Designing a minibinder against phosphopantetheine adenylyltransferase

The target was phosphopantetheine adenylyltransferase, an enzyme of coenzyme A biosynthesis, from Terrabacteria group bacterium ANGP1. All structures and binding outcomes here were computed, and none was measured.

Target sequence: MRENTLAIALYPGSFDPVHNGHLDIIERARRMARRVVVGVATNVEKEPMFSIADRVAMLRAATERAGVEVMSFGGLTVDFAHRLGATVIVKGLRAMMDFEYELKMAAMNKRLRPDIETIFMMTAPEWAYLSSTLIREVARFGGSVSGLIPASVEQRLVKRVRSQRKG

Starting binder, 69 residues: SETDRKIERLAARNQAIVQRLNPDAIVTRRLLPPPDPNDDDFVNYRITVIYPDGSTFSIIIQFIPKPRR

Predicted complex (target, then binder):
Amino acid sequence: MRENTLAIALYPGSFDPVHNGHLDIIERARRMARRVVVGVATNVEKEPMFSIADRVAMLRAATERAGVEVMSFGGLTVDFAHRLGATVIVKGLRAMMDFEYELKMAAMNKRLRPDIETIFMMTAPEWAYLSSTLIREVARFGGSVSGLIPASVEQRLVKRVRSQRKG
Amino acid sequence: SETDRKIERLAARNQAIVQRLNPDAIVTRRLLPPPDPNDDDFVNYRITVIYPDGSTFSIIIQFIPKPRR
């Protein structure tokens, strides 16, 4: 029987790079929706560390067994959700994130596309302070991010940081 | 249980934030059944805003009651 798992869900983000907090949310979204699209937003970052193609590739590798789709998109998240036929946008809430800000964004999204709902997933405690910005910053200063991101992502991150230092 | 009470308190805090931002609305919170009855590792609440004109806005907030492996 199809309970509450029938919605097509969109999980949008920059994923620059993907980290274990994102993967936790993706796994949880897949357990509640039959179809999950992980959407890499193209026009969010001023100075992205990784190209869109690299971010999509890293996500696809990290989610190979999760049964999700990875796509890039431009423009408003709710317009992309509409084009997908998604009825749910998934957003992670970290312990340090401003719920009030995210609530305002969800209300605006509802105004723009009334048939699309937002689900907030509270980040698991072990990932609560994790962000791609923190991952990039730690790596730039030579700190270890092992255990916070997939090993394959870490390899790309270390290589990317080394090339930036040479420049 | 103690975990259930902690999650209920967190959900009530989120409801209070929603109410503060919508002072003229009725704001409710409802515990939802699991999206998949074979997978009950999550606790989902719906928070609904009912505006004076009868229109509504809602969100779902999901908690994890235990650390996962």

The site centred on a target strand running from Glu117 to Met122. On one side lay a helical surface including Met96, Phe99, Glu100, Leu103, Ala106, Ala107 and Lys110, and on the other lay Arg28, Arg31 and Met32. The binder paired its third strand with the target strand, laid its first helix over Phe99 and reached Arg31 with a loop. Each step was compared with the baseline, the best design up to that point.

Step 1. Phe42Lys/Phe57Gln gave a large predicted loss and was dropped. The binder's Phe42 had rested against target Arg28 and Arg31, and its Phe57 against Leu103, Ala106, Ala107 and Lys110. The variant could not be placed reliably. A lysine facing arginines and a polar amide on a mostly nonpolar patch were both plausible causes.

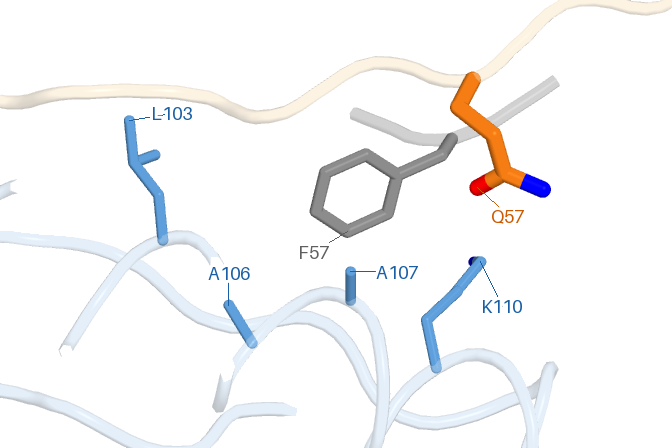
Phe57Gln beside target Leu103, Ala106, Ala107 and Lys110, with the old side chain gray, the new one orange and target residues blue. Only one of the repeated predictions is pictured each time, with dashes for its possible hydrogen bonds; the text counts only contacts that most of the models share.

Step 2. With Asp36Ser/Ile59Glu, predicted binding was sharply reduced, and the baseline stayed. Binder Asp36 had made no lasting contact, whereas Ile59 had sat among target Phe99, Leu103 and Phe120. No dependable binding arrangement emerged. Burying a carboxylate among hydrophobic side chains is costly, making Glu59 the likelier cause, although it was not tested alone.

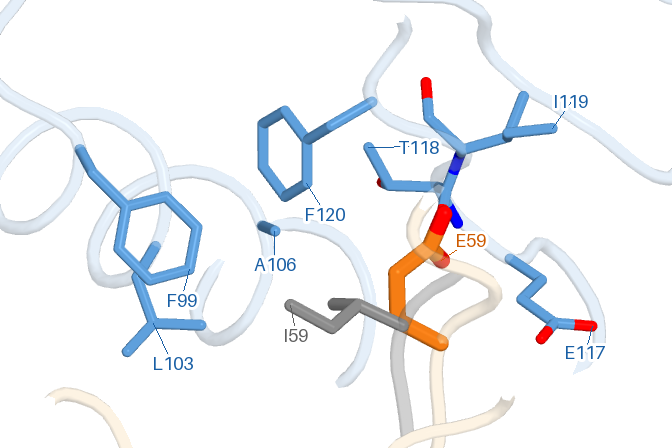
Ile59Glu, overlaid on the earlier pose, near target Phe99, Leu103, Phe120 and their neighbours.

Step 3. Pro33Asn/Ile61His made the modelled interaction much weaker and was discarded. Binder position 33 did not engage the target with either residue. His61 kept the isoleucine's contacts with target Phe99 and Phe120 but lost Met122. A polar ring may have suited this oily pocket poorly, or removing the proline may have loosened the binder's loop.

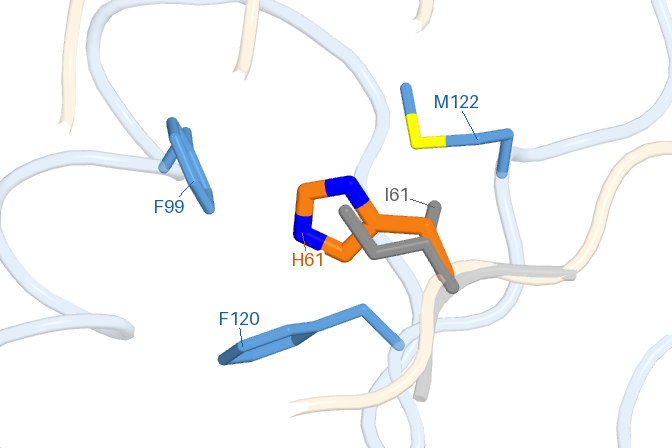
Ile61His with target Phe99, Phe120 and Met122.

Step 4. Asn14Val/Ile60Arg left predicted binding about the same and was not kept. Binder Val14 touched target Met96 as well as Phe99. Arg60 formed a salt bridge with Glu117 and kept the backbone hydrogen bond to Phe120, but the one to Thr118 disappeared. Binder Ile61 also lost Phe99 and Met122, so the new contacts may have been offset by poorer seating of the strand.

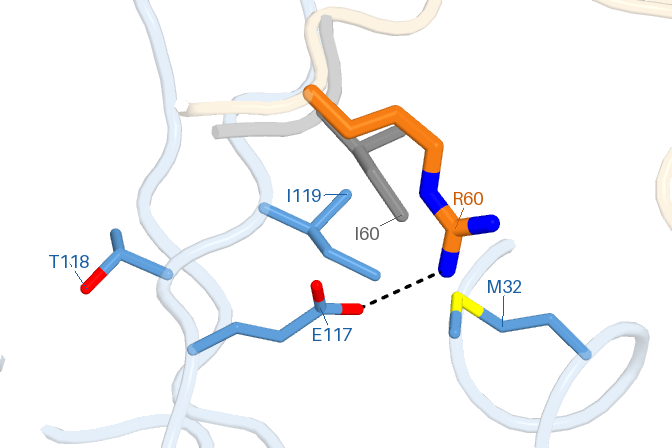
Ile60Arg with target Met32, Glu117, Thr118 and Ile119.

Step 5. Val18Ile was expected to be a weaker binder and was rejected. Val18, on the binder's helix, had nestled against target Phe99 and Leu103, while Ile18 only grazed Ile119 in a shifted pose. The salt bridge from binder Arg46 to target Glu117 and the backbone bond from binder Ile60 to Thr118 were lost. There was apparently no room for even one more carbon.

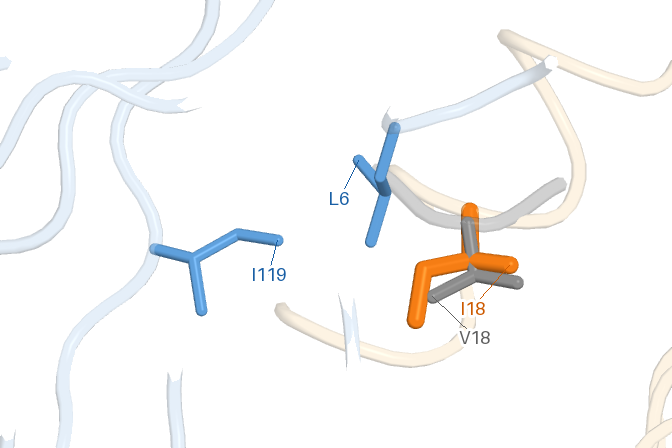
Val18Ile, with the old binder overlaid on the new pose, near target Leu6 and Ile119.

Step 6. Asn44Asp produced a large predicted loss, leaving the baseline in place. Asn44, in the binder's second strand, had no persistent target contact, and the variant found no reliable pose, so the contacts offered no explanation. A charge near the hydrophobic target Ile119 may have been unfavourable, or it may have disturbed the binder's own fold.

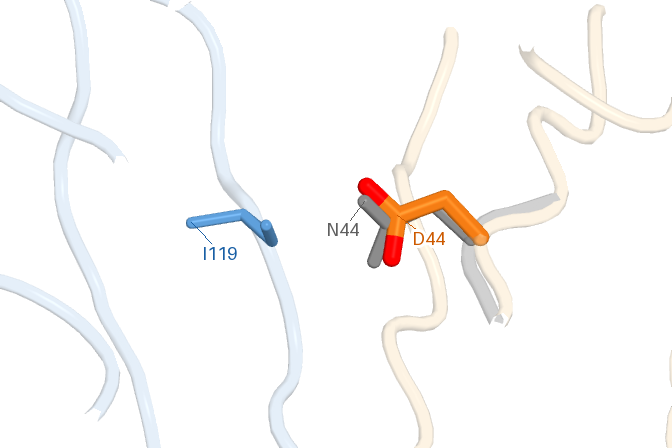
Asn44Asp, overlaid on the earlier pose, beside target Ile119.

Step 7. After Asp39Glu, predicted binding was essentially unchanged, and the change was set aside. Binder Asp39 had formed a salt bridge with target Arg31, which the longer glutamate only brushed. The neighbouring binder Asp40 took up a bridge instead, suggesting that this acidic loop had more than one way to meet the arginine.

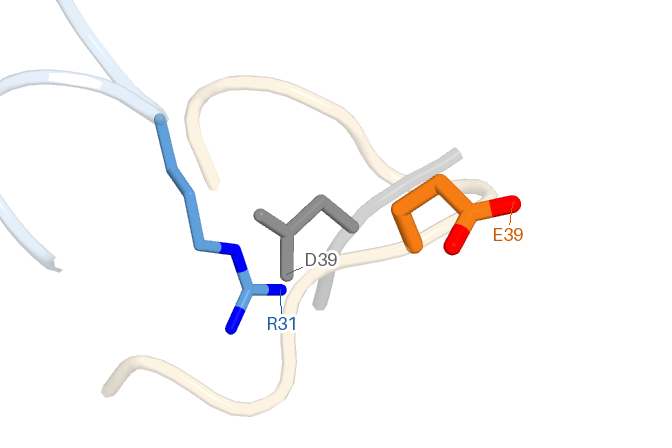
Asp39Glu with target Arg31.

Step 8. Leu10Glu/Ile59Val brought a predicted gain and became the baseline. Binder Glu10 lightly touched target Met122, where leucine had made no regular contact. Val59 held on to Leu103 and Phe120 but no longer reached Phe99, and binder Arg68 gained a salt bridge with target Asp24. Valine kept position 59 nonpolar and well suited to a strand, but the gain could not be assigned to either change.

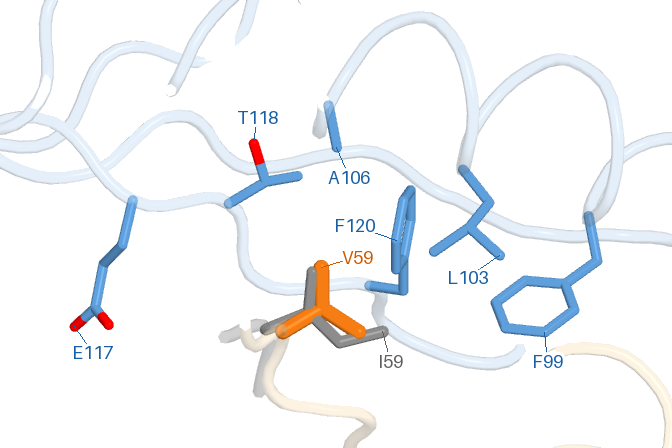
Ile59Val with target Phe99, Leu103, Phe120 and nearby residues.

Step 9. The modelled interaction became far weaker with Ile17Val/Gln62Ile, which was dropped. Binder position 17 kept target Phe99 and traded Met96 for Glu100. Ile62 preserved the backbone bonds to Phe120 and Met122 and added contact with Met32 and Ile119, but could not make the glutamine's hydrogen bond to Arg28. Binder Arg13 also lost Met96, Ile61 lost Met122, and Arg68 lost its bridge to Asp24. The missing bond to Arg28 may have mattered, though the shorter residue at 17 could also have contributed.

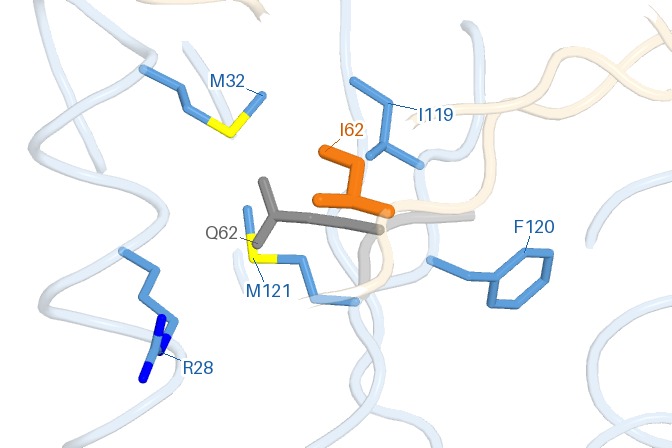
Gln62Ile with target Arg28, Met32, Ile119, Phe120 and Met121.

Step 10. Glu8Lys made no appreciable difference to predicted binding and was not retained. Neither residue at this position on the binder's helix engaged the target, which probably explained why reversing the charge was tolerated. Binder Arg13 lost its contact with target Met96 at no evident cost.

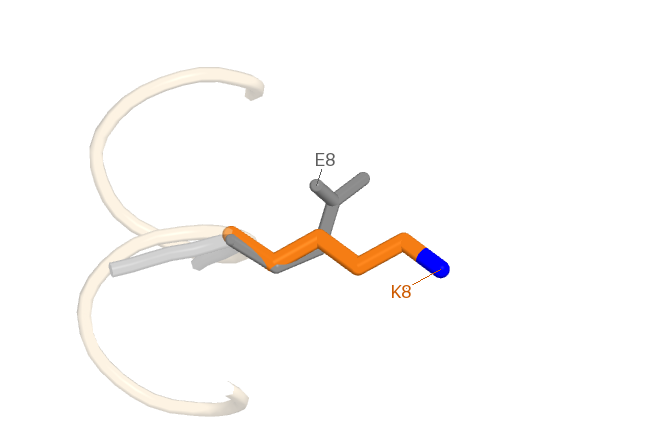
Glu8Lys, with no target residue close enough to be drawn.

Step 11. Asn14Phe improved predicted binding and was carried into the baseline. The binder's asparagine had touched only target Phe99, whereas the phenylalanine lay against Leu93, Met96, Phe99 and Met122. As the sole change, it earned the credit. The ring probably filled a hydrophobic hollow that asparagine, and the valine of step 4, were too small to span.

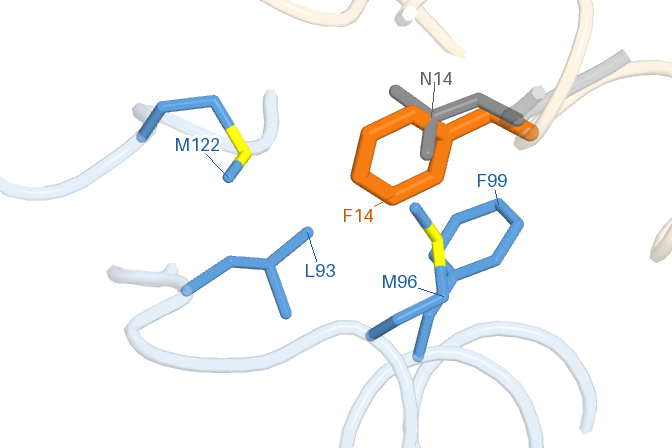
Asn14Phe with target Leu93, Met96, Phe99 and Met122.

Step 12. Arg13Gln was expected to bind about as well as the baseline, which stayed. Both binder side chains leaned on target Met96. That contact presumably used the carbon stem they share and did not need the positive charge.

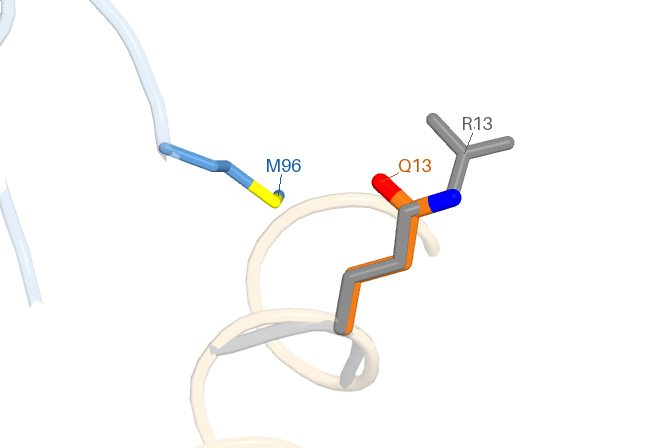
Arg13Gln with target Met96.

Step 13. Predicted binding held level with Phe63Gln, and the change was not adopted. Binder Phe63 had lain against target Met122, which the glutamine only skimmed, and binder Ile61 lost Met122 too. These contacts seemed dispensable, at least with Phe14 present. That also cast doubt on the lost Met122 contact as the whole explanation for step 3.

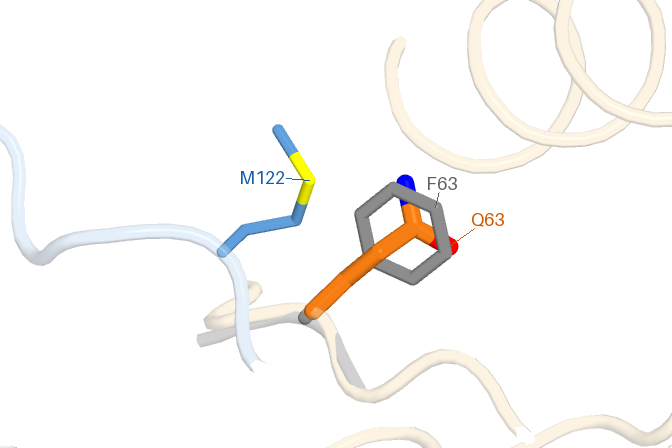
Phe63Gln with target Met122.

Step 14. Asp24Asn/Pro52Lys gave neither a predicted gain nor a loss and was left out. Both binder positions lay in loops, clear of the target before and after. Binder Glu10 picked up a contact with target Met96 without apparent benefit.

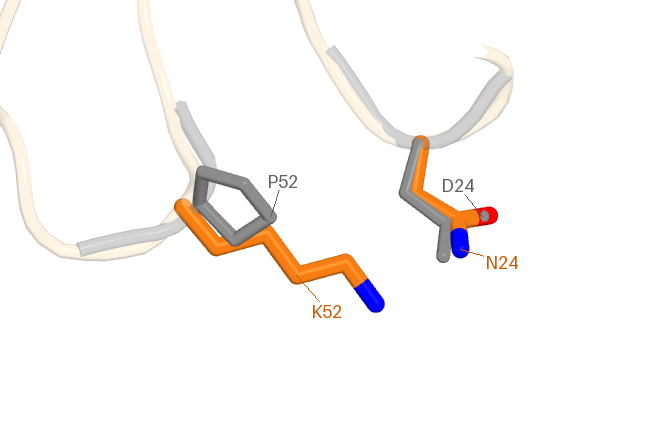
Asp24Asn/Pro52Lys, with no target residue near enough to be drawn.

Step 15. Arg20Asn/Phe57Tyr greatly reduced predicted binding and was rejected. Binder Asn20 gave up the arginine's salt bridge with target Glu100. Tyr57 stayed against Ala106, Ala107 and Lys110 and hydrogen bonded to the Ala107 backbone, but lost Leu103. The hydroxyl may have pulled the ring out of its hydrophobic seat, although its effect could not be separated from that of the missing bridge.

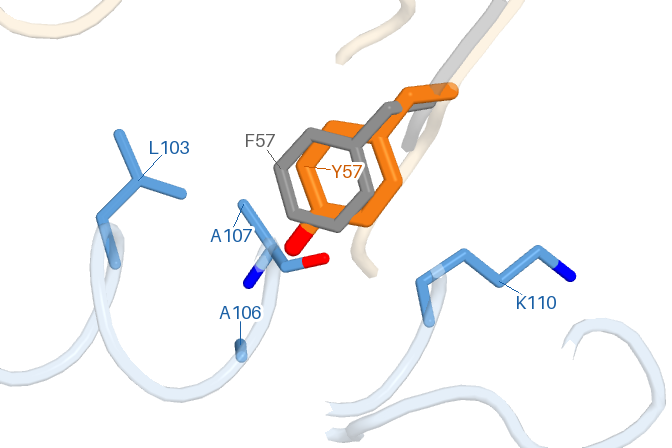
Phe57Tyr with target Leu103, Ala106, Ala107 and Lys110.

Step 16. Phe57Glu/Ile64Val was expected to be a much weaker binder and was discarded. The pose was different: binder Glu57 left the patch around target Ala107 for a salt bridge with Arg28, while position 64 moved from Arg28 and Ala124 to Ala107 and Lys110. The ends of the strand had roughly swapped partners. Together with steps 1 and 15, this suggested that Phe57 anchored the binder, though it was never changed alone.

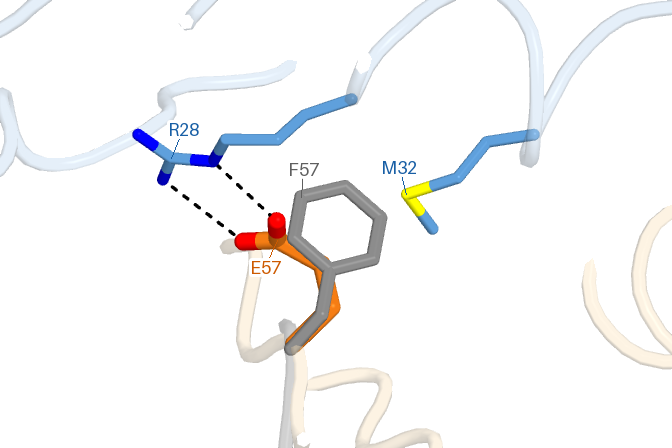
Phe57Glu, with the old binder overlaid on the new pose, near target Arg28 and Met32.

Step 17. Ile60Val left the modelled interaction about as strong as before, and the baseline stood. The binder's valine kept the backbone hydrogen bonds to target Thr118 and Phe120 and the contact with Ile119. As with arginine in step 4, the position appeared tolerant, probably because it contributed largely through its main chain.

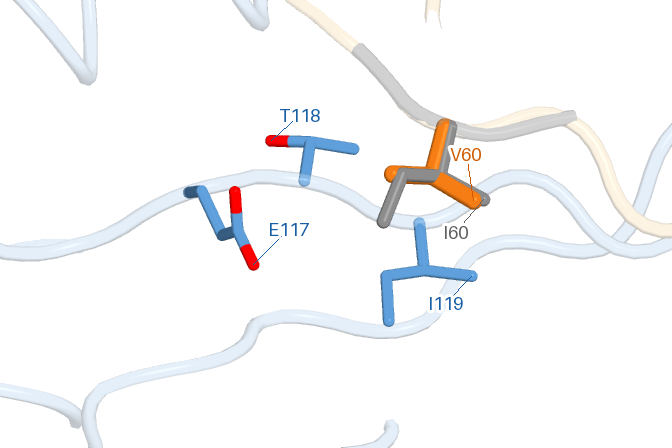
Ile60Val with target Glu117, Thr118 and Ile119.

Step 18. With Val18Ala/Asn44Phe, the modelled interaction got stronger, and both changes were kept. Binder Ala18 touched target Phe99 and Leu103 more lightly than valine had, while binder Val59 gained contact with Phe99. Phe44 reached target Met32 from a previously unengaged position. Less bulk at 18 and a nonpolar ring at 44 both fitted the lessons of steps 5 and 6, but neither was tested separately.

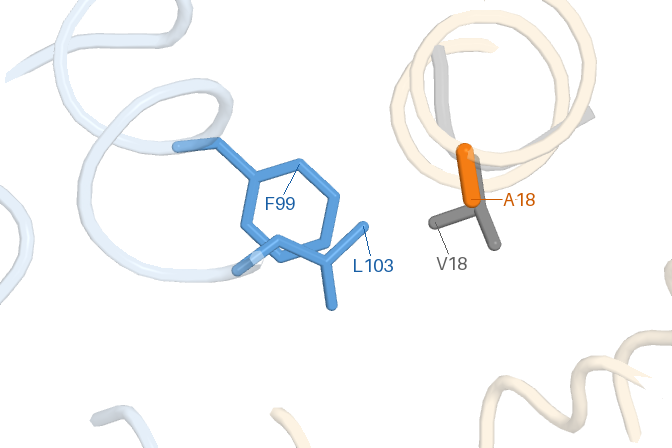
Val18Ala with target Phe99 and Leu103.

The best design overall came from step 18 and carried Leu10Glu/Asn14Phe/Val18Ala/Asn44Phe/Ile59Val. Its interface was modelled with confidence, and its predicted binding was far stronger than that of the starting design.

Final sequence: SETDRKIEREAARFQAIAQRLNPDAIVTRRLLPPPDPNDDDFVFYRITVIYPDGSTFSVIIQFIPKPRR

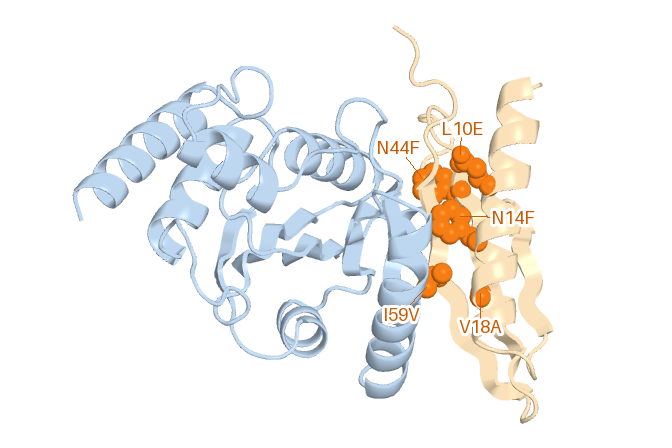
The whole final complex, with the target pale blue, the binder pale orange and side chains that differ from the start as orange spheres.

Taken together, the predictions favored a binder strand paired with the target backbone at Thr118, Phe120 and Met122, with nonpolar side chains covering the surface beside it. These were Phe57 against target Leu103, Ala106, Ala107 and Lys110, and the branched Val59 and Ile61 against Phe99 and Phe120. On the binder's helix, they favored a large aromatic residue at 14, reaching target Leu93, Met96, Phe99 and Met122, and a small one at 18. Across the strand, the best design set Phe44 against target Met32 and Phe42 against Arg28 and Arg31.

The favored designs also kept polar partners around this core: binder Gln62 for target Arg28, Arg20 for Glu100, Arg46 for Glu117 and an acidic loop for Arg31. Binder positions 8, 13, 24, 39, 52, 60 and 63 tolerated the substitutions tried. The predictions argued against extra bulk at 18 and an aspartate at 44. On the weaker evidence of paired changes, they also disfavored polar or charged groups at 57, 59 and 61, a lysine at 42, and giving up Arg20 or Gln62.